# Side-chain changes in a minibinder against a RusA family endodeoxyribonuclease

The target is the RusA family crossover junction endodeoxyribonuclease from *Desulfovibrio piger*.

Target sequence: MQALKYRLPWPPSVNHYWRHVVINGRPRTLLSKEGREYKLQAVDAVRGQRRGPSAPLSGRIAISVTLFPPDKRRYDLDNRIKAVQDSLTAAGVWEDDNQVKVLHLEEGEVVKGGACIVHIAPAPDRIALLSAYGEEED

Starting binder sequence: KLKEIGKEMALEIYKLLKEKGMLNEEELKDLKETIKDIPFKEPKGLYHFMLIAFAMIKSEKVKKEIFKIYKKYYKKFKKEEKKEEEEQ

Predicted complex (target, then binder):
Amino acid sequence: MQALKYRLPWPPSVNHYWRHVVINGRPRTLLSKEGREYKLQAVDAVRGQRRGPSAPLSGRIAISVTLFPPDKRRYDLDNRIKAVQDSLTAAGVWEDDNQVKVLHLEEGEVVKGGACIVHIAPAPDRIALLSAYGEEED
Amino acid sequence: KLKEIGKEMALEIYKLLKEKGMLNEEELKDLKETIKDIPFKEPKGLYHFMLIAFAMIKSEKVKKEIFKIYKKYYKKFKKEEKKEEEEQ
């Protein structure tokens, strides 16, 4: 079985995950303190939820992300995906986040403290999928 | 409305896999929880649920049946989506 599901903490926005500094006159992008803390929590969550041996997934990947906000305030959902993807890469779920070819993102209901649920599956090429299974029967 | 169409698709796929003996009890429980997790407010939710089901099985015949279910509900979803747009 290769259908994967992980429950993660409410992710920070990209502006709170990365910080931009200048080192030796060169701009650099580094993890913020909040970003490091989130990544550690996410890696621990993956490790605690993983069943059996865990080689990173290879090939094309589809992810479905449901973001459960911590309160009724308005949140931009799309700027929280980077923290999720970076953290799952660091947890060894896949080799590189460029493997994600299909992204489904929706807002869920309000949950105290917030949450993030990620469902992961192989993402066949759409043309190949239609060739293999796509005959229409009316 | 749209959410209900997506959940109906997921339940039909769930019943198919159960009747065909494709999944053990733990896998059936996991799939049922997935139905609760995904909001199904847009077409990508239907598509992704289909991909999850594909990942759980090896039978190409059953995958064809799942794809037929997906196509049936995608059509219903798009009809309902258009109807809701006209009411606004």

Every structure and binding effect described here is a computational prediction, not a measurement.

## E27I + I38E

Binder E27 has no steady partner, while loop residue I38 grazes target S64, T66 and H104. The pair of mutations is predicted to weaken binding greatly. The variant cannot be placed reliably on the target, perhaps because the new carboxylate lies near the target's acidic E106.

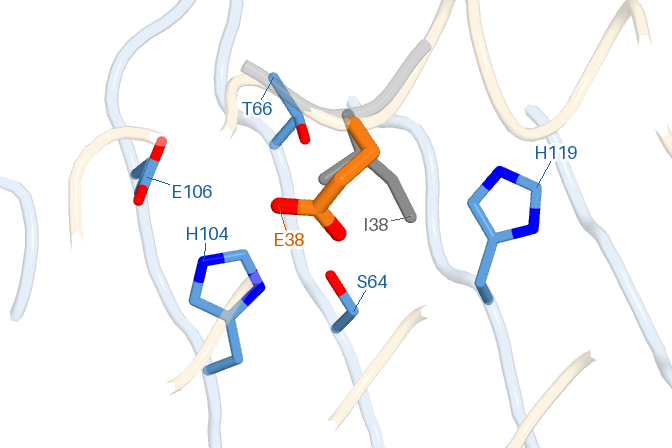
I38E overlaid on the earlier pose, with the old side chain gray, the new one orange, and target S64, T66, H104, E106 and H119 blue. Dashes in these pictures mark polar contacts in a single prediction; the description keeps to bonds found in a majority of the models.

## M56E + K63L

Binder M56 makes no lasting contact, and K63 lies against target Y133. This variant ranks far lower than the starting design. Its placement is uncertain; branched leucine may follow the tyrosine ring less well than lysine's flexible chain.

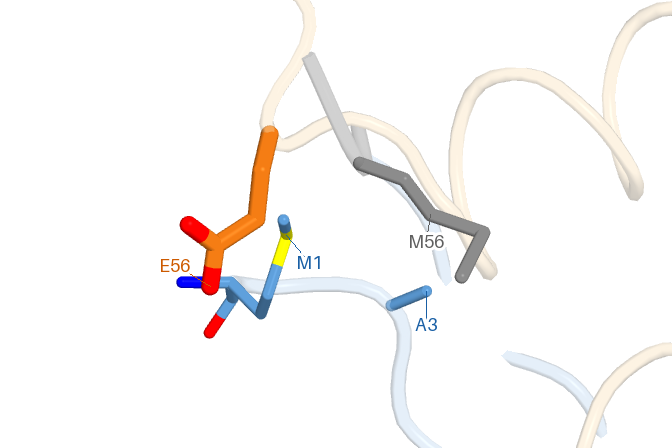
M56E overlaid on the earlier pose, near target M1 and A3.

## E27I + H48F

E27I again changes a binder position without steady contacts. H48, in binder helix 3, rests on target strand residues A62, I63, S64 and H119 and hydrogen-bonds to the H119 backbone. The variant is expected to enhance affinity and becomes the running best.

F48 gives up the hydrogen bond but keeps those neighbours and adds target I120 and A121, suggesting that this patch prefers a nonpolar ring. Binder T34 and I52 lose target H119, and binder A55 loses target A3. I27 finds no partner, so F48 is the likelier contributor, although neither mutation is tested alone.

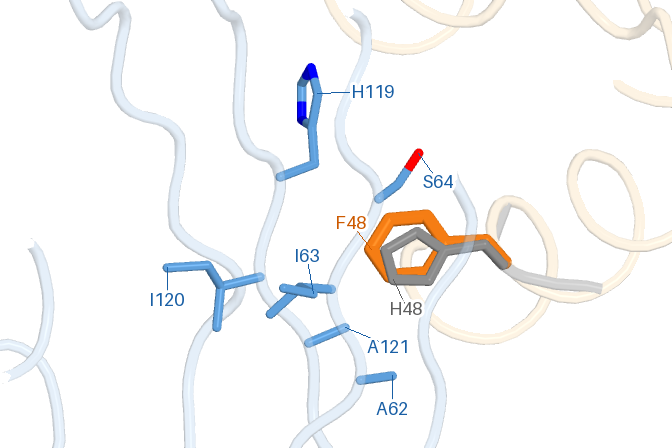
H48F among target A62, I63, S64, H119, I120 and A121.

## E33D + F48M

Binder E33 forms a salt bridge with target K5, and F48 covers the strand patch. Changing both is predicted to be very harmful. No dependable complex emerges. Aspartate may fall short of the lysine, and methionine lacks the ring's flat face.

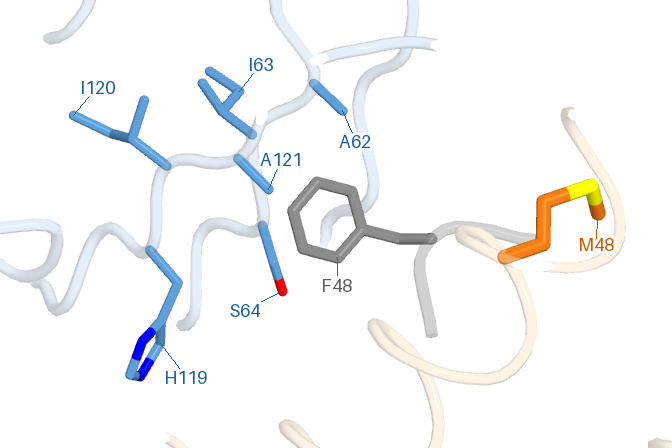
F48M beside target A62, S64 and H119.

## D30Q + E42D + K68Y

In the running best, D30 and K68 lack steady partners. Binder loop residue E42 touches target H104 and E106, bringing two negative charges close. The combination is predicted to strengthen binding, and all three mutations join the running best.

D42 keeps both neighbours and makes a backbone hydrogen bond to target E106, and its shorter side chain may ease the repulsion. Y68 hydrogen-bonds to the backbone of target Y133, and Q30 brushes target A3. Binder G45 gains a backbone hydrogen bond to target H104, while binder M50 loosens from target L129. The gain cannot be assigned to one mutation.

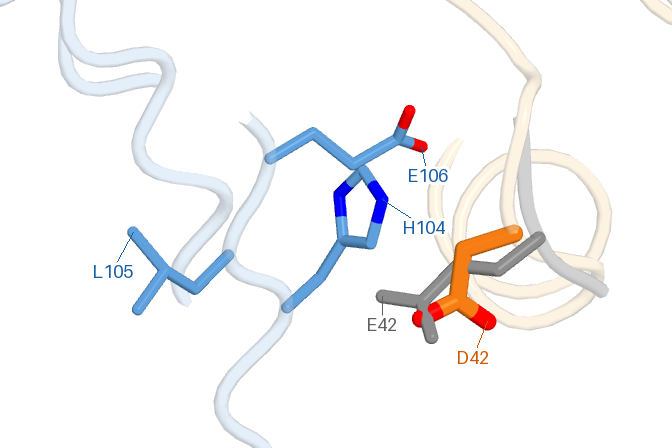
E42D beside target H104, L105 and E106.

## Q30R + D42N + A55L

Binder Q30 brushes target A3, D42 meets target H104 and E106, and A55 sits against target P122. A large reduction in affinity is expected. The binder has no clear placement, possibly because leucine overfills the space that alanine occupies.

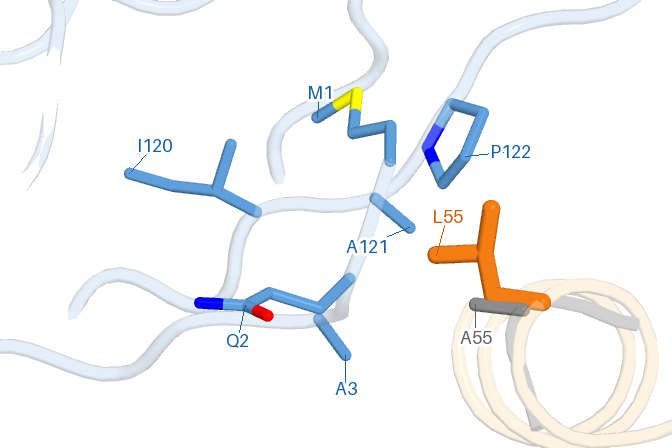
A55L overlaid on the earlier pose, near target A3, A121 and P122.

## E26D + K64Y

Binder E26 has no stable contact, whereas K64 flanks target Y133. The variant ranks far below the running best. Its contacts are unresolved, but another ring could crowd the side chains already surrounding that tyrosine.

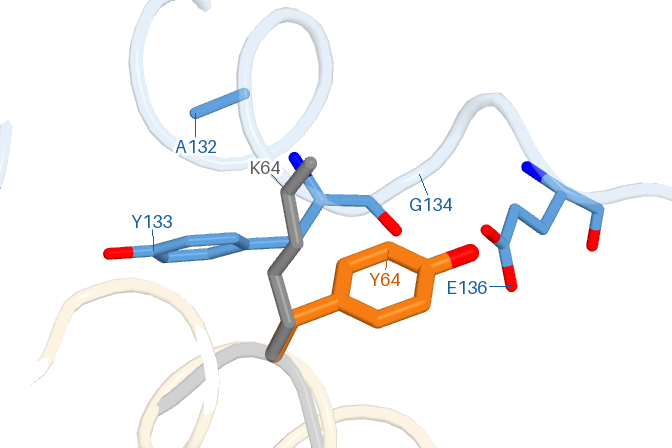
K64Y overlaid on the earlier pose, near target A132, Y133 and E136.

## E33S + F48L

Binder E33 pairs with target K5, and F48 spans the patch around target A62 and H119. These mutations are predicted to weaken binding sharply. There is no trustworthy structure, but serine cannot keep the salt bridge, and leucine's hydrophobicity may not substitute for an aromatic shape.

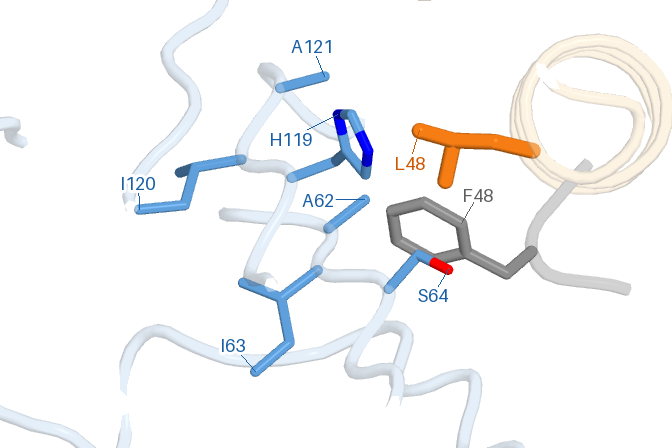
F48L beside target A62, S64 and H119.

## E26Y + P39E + Y47R

Binder E26 has no regular partner, P39 leans on target T66 and E106, and Y47 touches target V102. The set is predicted to be strongly harmful. The complex is poorly defined. Plausibly, glutamate repels target E106 and arginine is a poor match for nonpolar valine.

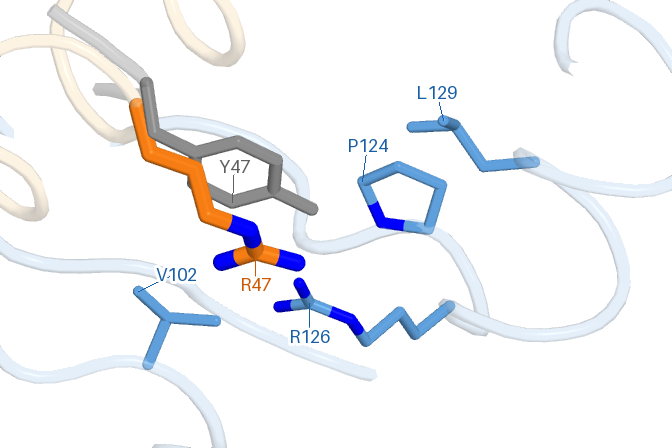
Y47R overlaid on the earlier pose, near target V102, R126 and L129.

## I38S + K41R + K71L

Binder I38 skims target S64, T66, H104 and E106, and K41 makes a backbone hydrogen bond to target E106. Binder K71 lightly touches target G134 and E136. Affinity is expected to be much reduced. No reliable arrangement is found; serine may leave the loop without nonpolar support.

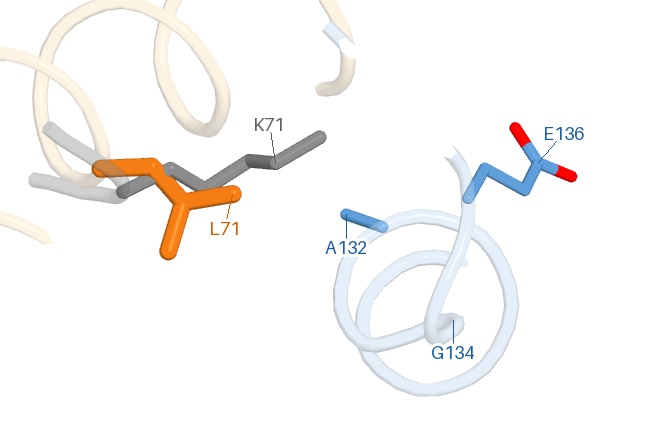
K71L near target A132, G134 and E136.

## K63Q + F67Y

In binder helix 4, K63 contacts target Y133, and F67 nestles against target L129, Y133 and G134. This variant ranks much lower. Its position is unsettled, perhaps because the added hydroxyl is costly to bury in a largely nonpolar contact.

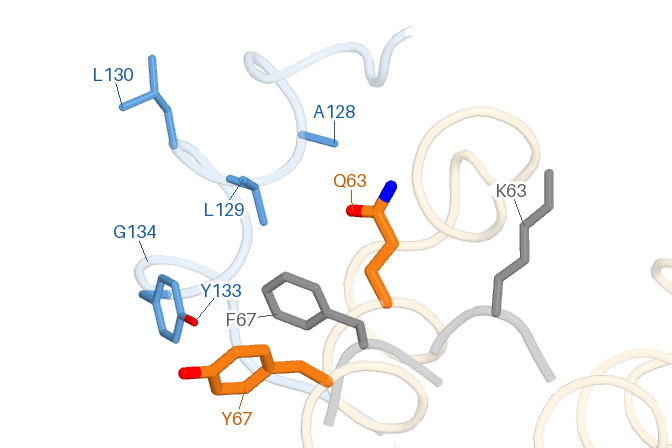
F67Y and K63Q beside target L129, L130, Y133 and G134.

## F48T + M50L + L51A

Binder F48 fills the strand patch, M50 grazes target L129, and L51 rests on target P124. Together the mutations are predicted to weaken binding greatly.

T48 retains only target S64, while L50 and A51 keep their predecessors' partners. Binder G45 loses its hydrogen bond, although binder E33, Y47 and F54 gain contacts. Lost nonpolar coverage at position 48, and perhaps 51, is the likely cost.

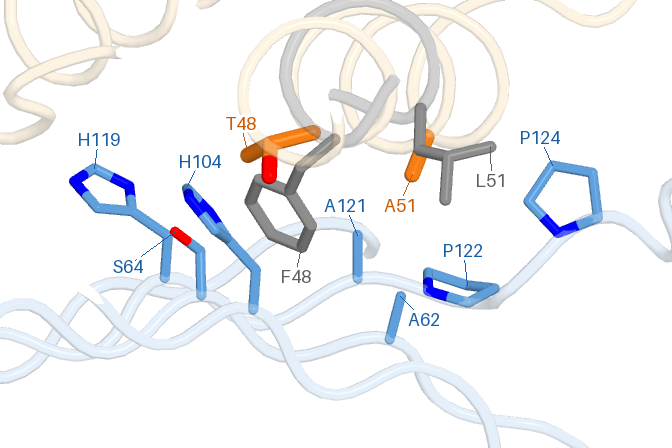
F48T and L51A with target S64, H119, A121 and P124.

## K63Y + Y68W

Binder K63 lies along target Y133, whose backbone accepts a hydrogen bond from binder Y68. The pair is expected to reduce affinity severely. No convincing complex forms in the model, and the larger side chains may not fit around that tyrosine.

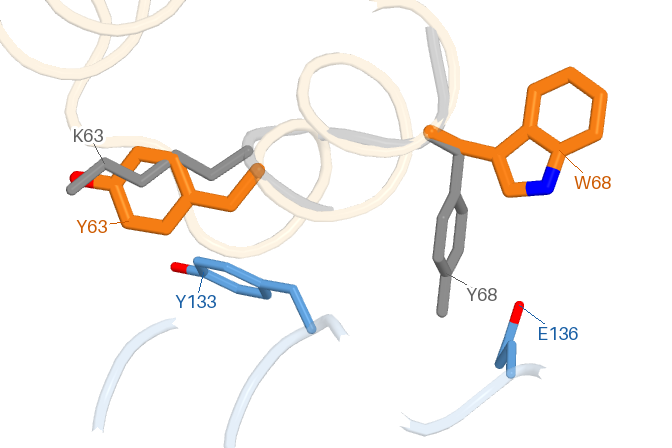
K63Y and Y68W overlaid on the earlier pose, near target Y133 and E136.

## P39E + Y68D + K71A

Binder P39 touches target T66 and E106, Y68 bonds to target Y133, and K71 skims target G134 and E136. The result ranks far lower. Its geometry is uncertain, but each mutation makes the binder more negative near target E106 or E136, so repulsion is plausible.

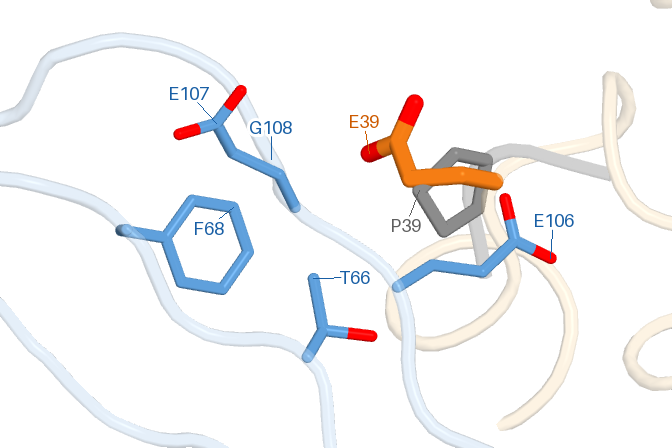
P39E overlaid on the earlier pose, near target T66, F68 and E106.

## F48Q + A55R

Binder F48 lies across the target strands, with A55 against target P122. Replacing them is predicted to be highly harmful. The new contacts cannot be established. Glutamine probably covers the patch poorly, and arginine may be too bulky for the alanine site.

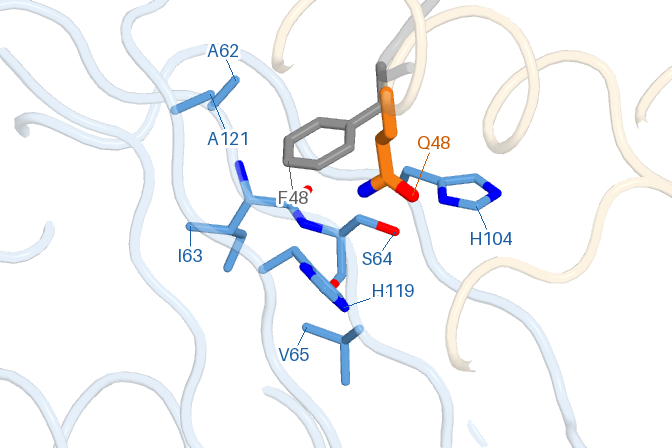
F48Q overlaid on the earlier pose, near target A62, S64 and H119.

## E26D + I38L + E60K

Binder E26 lacks a steady partner, I38 brushes target S64, T66, H104 and E106, and E60 hydrogen-bonds to target Y133. Predicted binding weakens greatly.

L38 grazes only target S64 and H104, and K60 touches the tyrosine without bonding to it. Binder K41 gains contacts, but G45 loses its hydrogen bond and the charge of D42 approaches target E106. Lost bonds and renewed repulsion may both contribute.

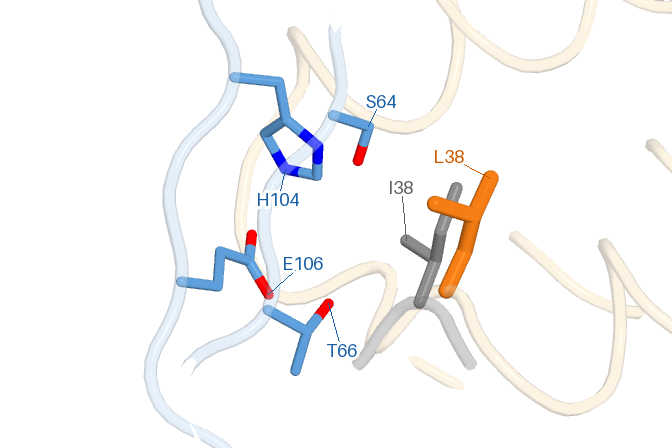
I38L beside target S64, T66, H104 and E106.

## D37T + L51V + Y68K

Binder D37 forms a salt bridge with target K5, hydrogen-bonds to target T66 and H119, and touches target I117. Binder L51 meets target P124, and Y68 bonds to target Y133. The variant is expected to reduce affinity greatly.

T37 touches target T66, I117 and H119 without the polar bonds, V51 keeps its partner, and K68 has none. Binder G45 and F48 also lose contacts, while A55 changes partner. The missing polar bonds probably outweigh new contacts from binder F40 and F54.

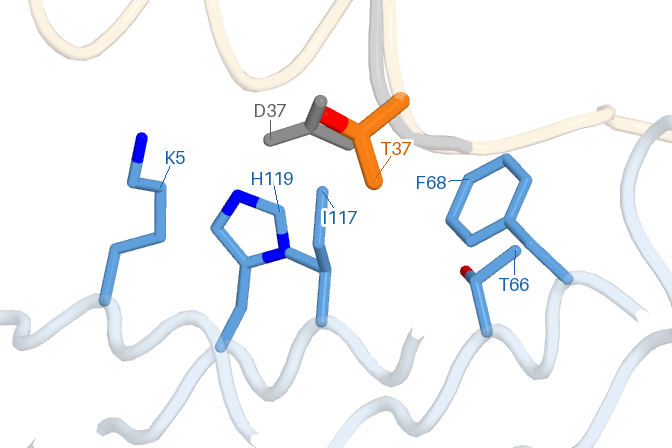
D37T among target K5, T66, I117 and H119.

## E26R + E60D

Binder E26 makes no persistent contact, and E60 hydrogen-bonds to target Y133. This variant ranks far lower than the running best. The binder shifts, and neither new residue holds a contact. Aspartate may be too short to reach the tyrosine, though an effect of R26 cannot be excluded.

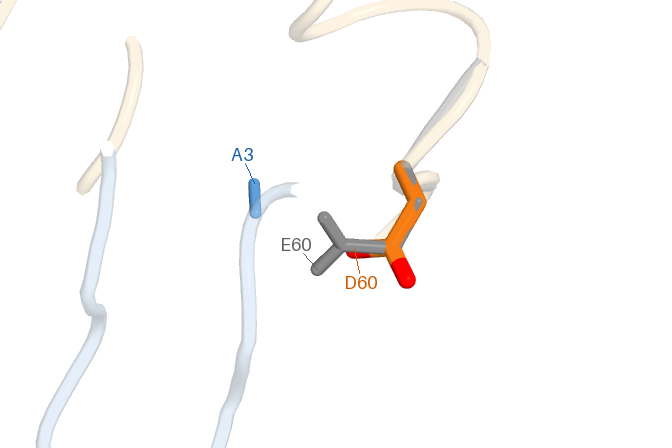
E60D near target A3, with the old binder overlaid on the new pose.

## E27I + D30Q + E42D + H48F + K68Y

The best design overall carries these five mutations. It ranks far higher than the start, and its interface is predicted with confidence.

Final binder sequence: KLKEIGKEMALEIYKLLKEKGMLNEEILKQLKETIKDIPFKDPKGLYFFMLIAFAMIKSEKVKKEIFYIYKKYYKKFKKEEKKEEEEQ

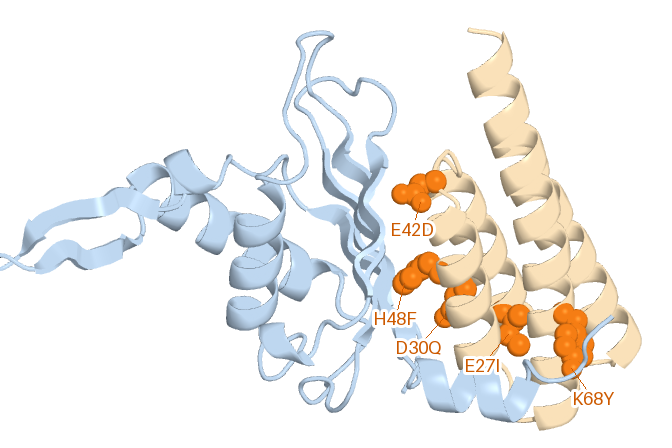
The final complex, with the target pale blue, the binder pale orange and side chains that differ from the start as orange spheres.

Because the mutations come in groups, preferences at single positions remain inferences. The predictions favor an aromatic ring, preferably phenylalanine, at binder position 48, over target A62 to S64 and H119 to A121. Around it they favor binder Y47 against target V102, nonpolar L51 against target P124, and small A55 against target P122.

They also favor acidic binder residues E33 and D37 facing target K5, and a loop that keeps I38, P39 and the short D42 beside target H104 and E106. Target Y133 is best surrounded by binder F54, F67, K63 and K64, with hydrogen bonds from E60 and Y68.

The predictions argue against nonaromatic residues at binder position 48, bulk at 55, added rings at 63 or 64, negative charge at 38 or 39, and shortening or neutralizing the acids at 33, 37 and 60.